# An antibody Fv at an arginine of AseR

An arginine near the C-terminal end of the bacterial HTH-type transcriptional repressor AseR lies among one acidic and two hydrophobic side chains of an antibody Fv. A series of Fv mutants explores this site and its surroundings. All structures and binding outcomes described here are computational predictions, and none comes from an assay.

Target sequence: MDASLRQLDLVTVFRACADRTRLRILNLLRGGELCVCDLVDVLDVPQPTASRHLAYLRKAGLVVARKEGLWHYYRLVSSESEFHRKLLECLQACADVDAELNGDQERLRLGCRPDCCD

Starting Fv: VH: QVQLVQSGAEVKKPGSSVKVSCKASGGLFSIKAISWVRQAPGQGLEYLGEVLPGDGRTNYNKKFKGRVTITADKSTSTAYMELSSLRSEDTAVYYCARMSYDAKPLSLSLDYWGQGTMVTVSS VL: DVVMTQSPLSLPVTLGQPASISCRSSQSLLNNKYNTYFNWFQQRPGQSPRRLIYKVSNRASGVPDRFSGSGSGTDFTLKISRVEAEDVGVYYCMQVLRRSITFGQGTKLEIK

Predicted structure:
Amino acid sequence: MDASLRQLDLVTVFRACADRTRLRILNLLRGGELCVCDLVDVLDVPQPTASRHLAYLRKAGLVVARKEGLWHYYRLVSSESEFHRKLLECLQACADVDAELNGDQERLRLGCRPDCCD
Amino acid sequence: QVQLVQSGAEVKKPGSSVKVSCKASGGLFSIKAISWVRQAPGQGLEYLGEVLPGDGRTNYNKKFKGRVTITADKSTSTAYMELSSLRSEDTAVYYCARMSYDAKPLSLSLDYWGQGTMVTVSS
Amino acid sequence: DVVMTQSPLSLPVTLGQPASISCRSSQSLLNNKYNTYFNWFQQRPGQSPRRLIYKVSNRASGVPDRFSGSGSGTDFTLKISRVEAEDVGVYYCMQVLRRSITFGQGTKLEIK
């Protein structure tokens, strides 16, 4: 059992989710790891804006970052906790009922070439 | 219920162009990519390209480099595939199919297919 | 370019017997920078292709439970536990990795 639930500030987590751009980021990351350029391409926001939202999500314990070369890659925190599982199910439900979130996955696939952040 | 209905069969001469239409009904046209796949007689399936109708993003199989143009008209929910500089080896059935993300499980597949359009290229 | 190679290309099967179709990718579909997706399609004689299996092992709506998919990495398998007459046709695997979409050559299943 990952002990990450005890380290979460639940109010901070829900506040992190209460933003349209951060919901789009979380939904896009459901498909796996992405670099900031992938996110900028889909979201159509300035890179500093995307980076600020990612920092917020990281501080809330919802995403982790890794560095490869000059690029930062982000993924959802991996946990077997019931809370994280339910949160991911909630994000799935949002994608089912929201056209922008559903369409973001197609925009991602048809965005940057696979070597965009290499 | 999603349906993809294609334009009728075409007979073309070498060097000309063909434009095949694919009318979608039953939902979500602007956010689902429409892909084009062809099948020469007795042969397998070959991907040509696709368009995301909402913002016009496209992808093309590099084999067809510059000969294929895929477009969409949101007002009529219709996608188009145009193949130029036709050769006899372009004789095939041309299918449209919807490329769709599913949330449970997170997946991507060609979930609905048109009936196909036979394009015959002969002198 | 990811090449998908099917075997066998022709599969005669006795009615009621099992069938197995293999699809191998030229590179692993695991642990890529971007998600990869693996699907099976069925094309009955004179018809358009239809989705059979998506995300390796999930049956599409209306597909009988005698069909199953499995595999990972480079090796994927479609199995039919007991072949019926309506299963005659050509079976295609397909992979999607971002802008790379490729089909296998197809496997023609026939009743002998």

Numbering is sequential along each chain and follows no antibody scheme. Binder residues carry VH or VL, and unprefixed residues belong to AseR. The arginine is R109, on a helix that also presents Q105, E106, R107 and L110. Each mutant is compared with the working design, the best one up to that point.

## The CDR3 loops

In our computational screen, VH S107D/L108F is predicted to leave binding about unchanged. VH L108 rests against R109, and the larger phenylalanine reaches Q105 and E106 as well. VH position 107 has no lasting contact as either serine or aspartate. Nearby, VH L106 loses touch with R30, so gains and losses may cancel. The pair is not kept.

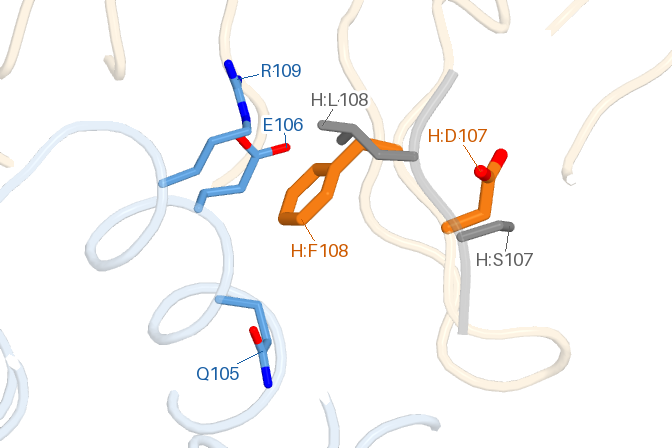
VH S107D/L108F beside Q105, E106 and R109, with old side chains gray, new ones orange and target residues blue. Here and below, any dashes link polar atoms that lie close in one sampled model; the text goes by what most predictions agree on, which may be fewer bonds.

With VL R98Y, predicted affinity holds. The arginine forms a salt bridge with D38 and hydrogen bonds to the backbone of L108 and C112. Tyrosine gives these up and lies against R113 and P114, where ring packing may make up for the lost polar bonds. The starting Fv remains the working design.

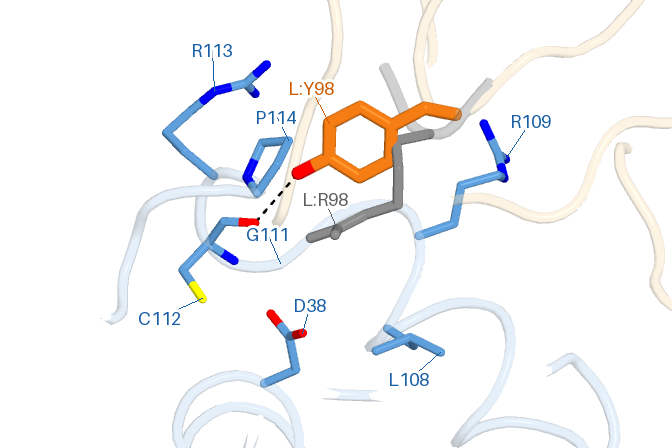
VL R98Y with D38 and nearby target residues including L108, C112, R113 and P114.

VL L97G is predicted to give a better binder than the working design. The leucine has no steady partner, and glycine only grazes R109. Elsewhere, VH Y101 gains a hydrogen bond to R30, VH M99 meets E106, and VH E50 no longer sits close to the like charge of E106. Removing the side chain may let the loops settle more favorably. The replacement is carried forward.

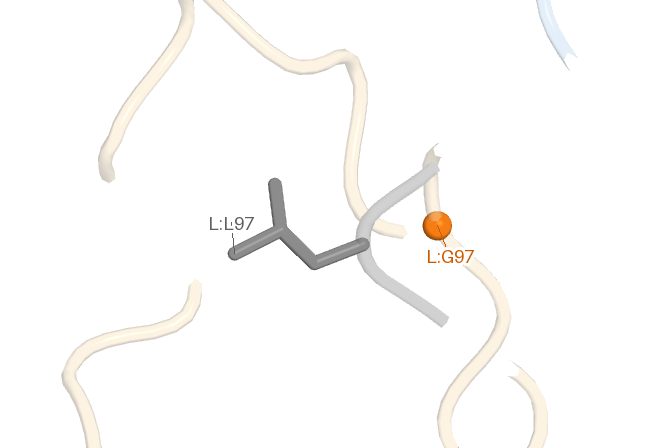
VL L97G, with no target residue close enough to be drawn.

Where VH Y101F is made, modelled affinity is preserved. Losing the hydroxyl removes the hydrogen bond to R30, while the ring stays against N102 and Q105. That bond therefore appears to contribute little, as is common when water can supply a substitute. The working design keeps tyrosine.

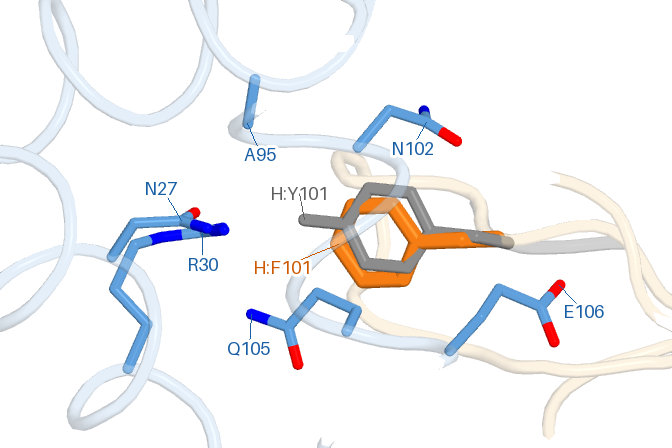
VH Y101F among target residues including R30, N102, Q105 and E106.

## CDR-H2 and the surrounding loops

VH D55T/L106V is predicted to weaken binding greatly. In the working design, VH D55 pairs with the charge of R107, and VH L106 leans on R30 and Q105. The mutant cannot be placed reliably on the target, so its contacts are unknown. Either the lost charge or the shorter hydrophobic side chain could be responsible, and both replacements are dropped.

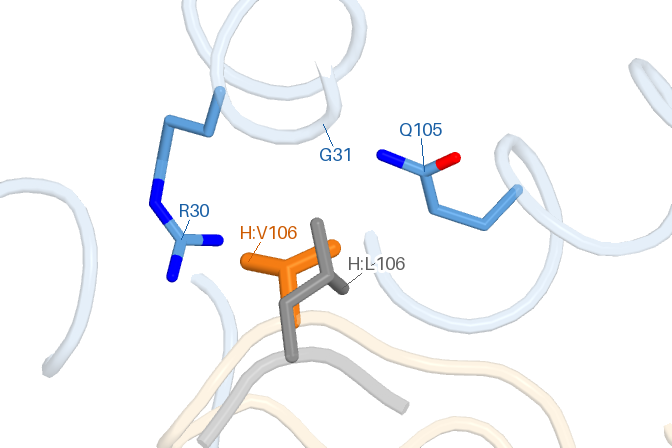
VH L106V near R30, G31 and Q105.

After VL Y34F/R98Y, computed affinity stays about level. VL F34 contacts L34, D38 and L108, whereas the tyrosine it replaces touches P114. VL Y98 forfeits the D38 salt bridge but hydrogen bonds to the backbone of G111, C112 and R113. This edge of the site seems to accept different chemistries about equally, and the working design stands.

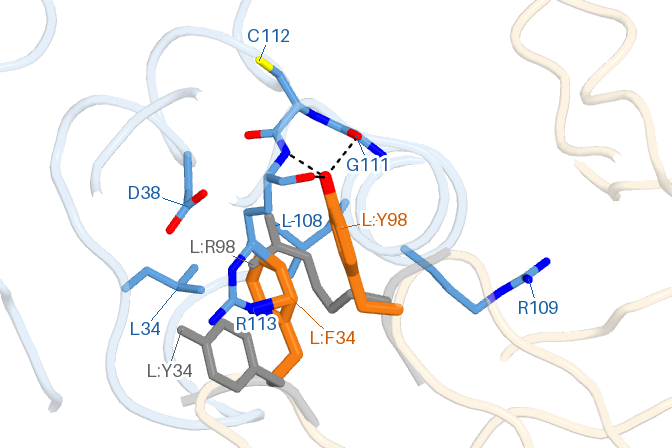
VL Y34F/R98Y with L34, D38, L108, R109 and the G111 to R113 segment.

VH E50Q is expected to make a far poorer binder than the working design. The glutamate forms a salt bridge with R109 and lies against L110, while the mutant yields no dependable complex. Glutamine has nearly the same size and shape but is neutral, which points to the negative charge as the feature that matters. Glutamate stays.

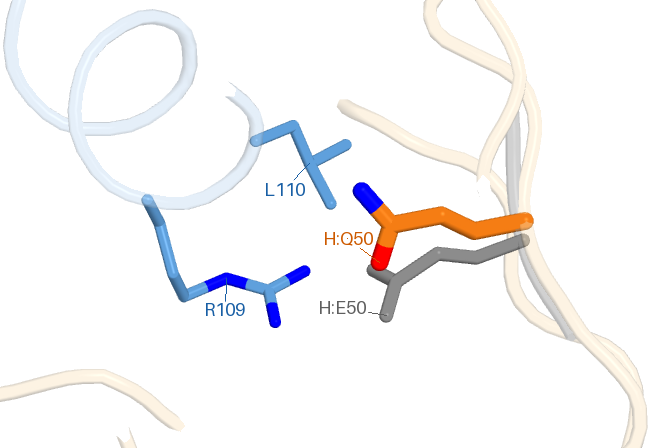
VH E50Q laid onto the earlier design's pose, beside R109 and L110.

Where VH E50W is made, predicted affinity falls steeply. Again no trustworthy arrangement emerges. An indole can stack on arginine or leucine, but here it apparently cannot replace the pairing with R109, and its bulk may also crowd the site. The mutant is set aside.

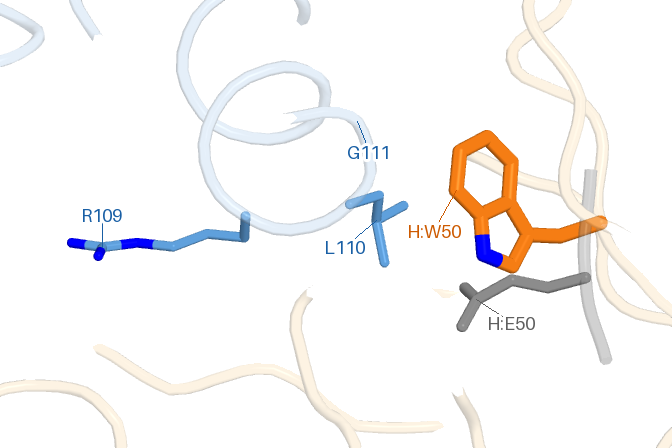
VH E50W beside R109, L110 and G111.

## The CDR1 loops and the helix face

In the screen, VH K32H/L108F is predicted to strengthen binding. VH K32 hydrogen bonds to N102, whereas histidine merely brushes E106. VH F108 again spreads across Q105, E106 and R109, where leucine meets only R109. Broader coverage of the helix is a plausible cause, but the same phenylalanine brings no gain alongside VH S107D in the starting Fv, and neither new replacement is tested alone. Both join the working design.

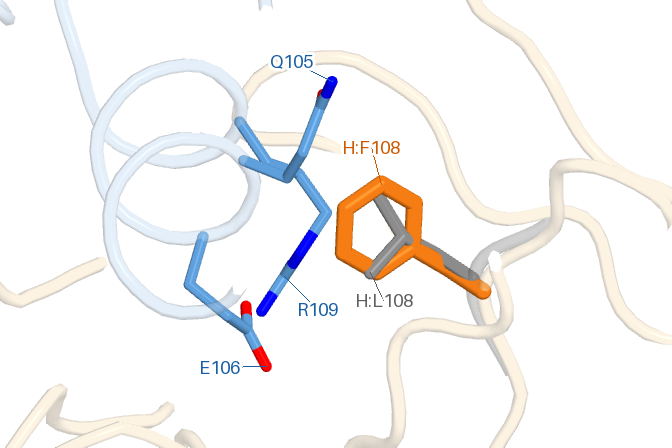
VH L108F against Q105, E106 and R109.

With VL Y37S, expected affinity holds. Neither the ring nor the small serine makes a persistent contact with AseR, which fits the result. A few contacts lapse elsewhere, including the hydrogen bond from VL N35 to the G31 backbone, without evident cost. The replacement is not adopted.

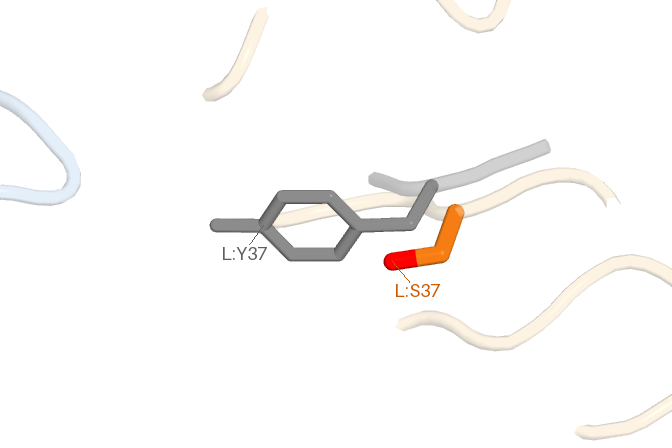
VL Y37S, with no target residue near enough to show.

VH N59P/Y101H is predicted to be a poorer binder than the working design. Proline sits more fully against L110 than asparagine does, and histidine trades the tyrosine's hydrogen bond to R30 for bonds to N102. These contacts do not readily explain the decline. Proline may strain the backbone, or histidine may be costlier to bury than tyrosine or phenylalanine. Neither is retained.

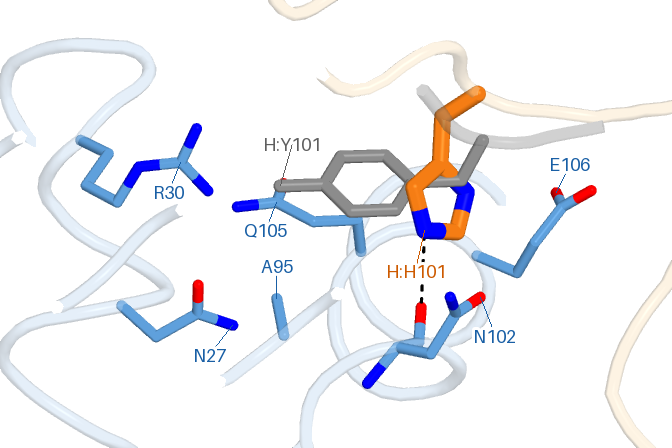
VH Y101H among target residues including R30, N102, Q105 and E106.

## Around the end of the helix

Where VH M99N/VL R99K is made, modelled affinity drops sharply. VH M99 lies along E106 and R109, while VL R99 hydrogen bonds to the backbone of R109 and L110. The mutant has no reliable binding geometry. A short polar asparagine may be a poor substitute for methionine's flexible nonpolar surface, and lysine offers fewer hydrogen bond donors than arginine, but this pair cannot separate the two effects. It is discarded.

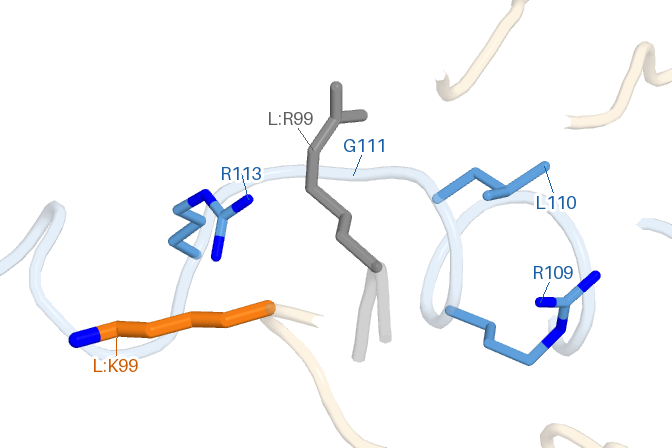
VL R99K laid onto the earlier design's pose, with R109, L110, G111 and R113.

VH R57Y/A103E is predicted to weaken binding. VH R57 makes a salt bridge with D41 and hydrogen bonds to the backbone of D41 and R107, all of which tyrosine exchanges for contact with L110 and G111. VH E103 gains a salt bridge to R30 in place of alanine's backbone hydrogen bond, but also approaches the negative D96. The lost polar network, the repulsion or both may account for the result. The working design is unchanged.

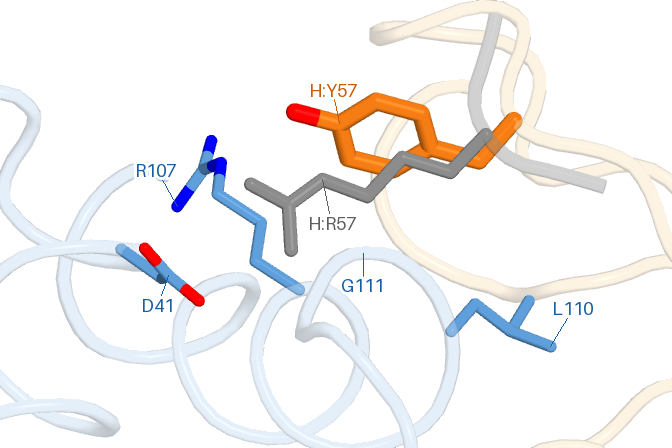
VH R57Y with D41, R107, L110 and G111.

As a result of VH D55G/D102M, computed affinity decreases greatly. VH D55 rests against R107 in the working design, VH D102 has no regular partner, and the mutant cannot be positioned with confidence. Both mutants that remove VH D55 fare badly, suggesting that an acid beside R107 matters, although each also alters CDR-H3. Both aspartates stay.

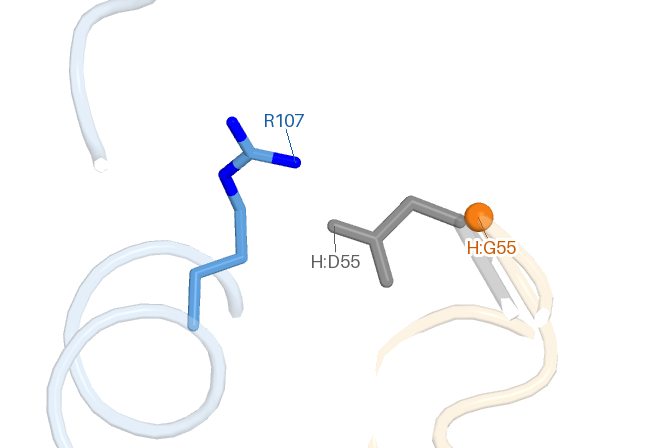
VH D55G laid onto the earlier design's pose, beside R107.

## The tips of CDR-H3 and CDR-L3

VH P105L is expected to be a better binder than the working design. Neither proline nor leucine steadily touches AseR, and neighboring contacts are lost, including those of VH Y101 with R30 and N102. The contacts therefore do not explain the gain, though releasing proline's constraint on the loop is one possibility. The leucine is carried forward.

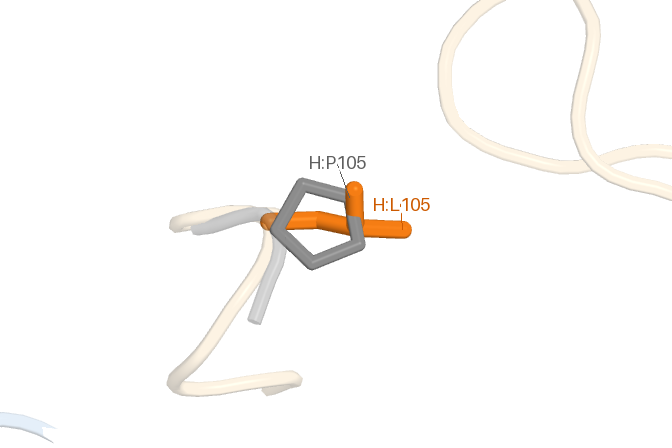
VH P105L, with no target residue within drawing distance.

Where VH A103S/VL R99K is made, predicted affinity is preserved. Serine keeps the backbone hydrogen bond to R30 and adds a bond to D96. Lysine retains the main-chain bond with R109 and the contact with L110, but loses the bonds to the L110 and G111 backbone. Its tolerance here casts suspicion on VH M99N in the earlier pair, without isolating it. Neither replacement is kept.

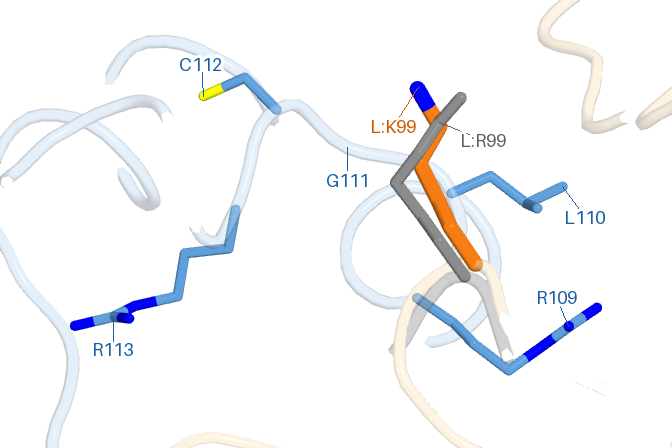
VL R99K beside the target segment from R109 to R113.

## The whole interface

The best design overall carries VH K32H/P105L/L108F and VL L97G, and it is predicted to bind far better than the starting Fv.

Final Fv: VH: QVQLVQSGAEVKKPGSSVKVSCKASGGLFSIHAISWVRQAPGQGLEYLGEVLPGDGRTNYNKKFKGRVTITADKSTSTAYMELSSLRSEDTAVYYCARMSYDAKLLSFSLDYWGQGTMVTVSS VL: DVVMTQSPLSLPVTLGQPASISCRSSQSLLNNKYNTYFNWFQQRPGQSPRRLIYKVSNRASGVPDRFSGSGSGTDFTLKISRVEAEDVGVYYCMQVGRRSITFGQGTKLEIK

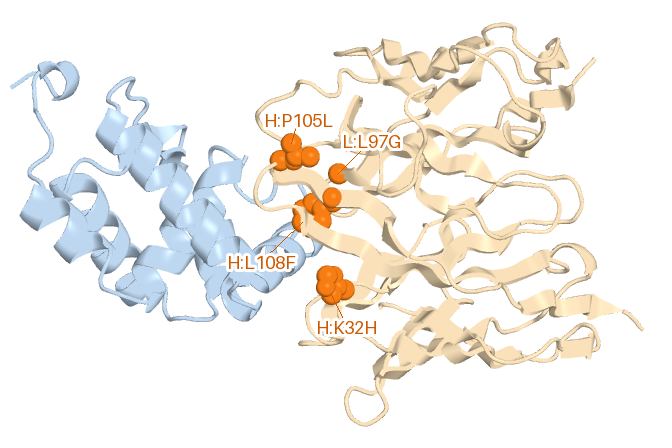
The final complex, with AseR pale blue, the Fv pale orange and side chains that differ from the start as orange spheres.

The predictions favor a binder that matches the charges on and beside the R109 helix and covers its exposed side chains. The clearest preference is for glutamate at VH 50 opposite R109, where both a neutral amide and a bulky aromatic fare far worse. Paired replacements suggest, less firmly, keeping VH D55 against R107, VH R57 against D41 and the nonpolar VH M99 along E106 and R109. Phenylalanine at VH 108, favored together with VH H32, spans the helix face, and either tyrosine or phenylalanine serves at VH 101.

The models also favor glycine at VL 97 and leucine at VH 105, probably through loop shape, since neither makes much direct contact. VL 34, 37 and 98 tolerate the alternatives tried. The changes to avoid are those that strip charged partners from CDR-H2, with more tentative cautions against a short polar residue at VH 99, an acid near D96, and VH P59 combined with VH H101.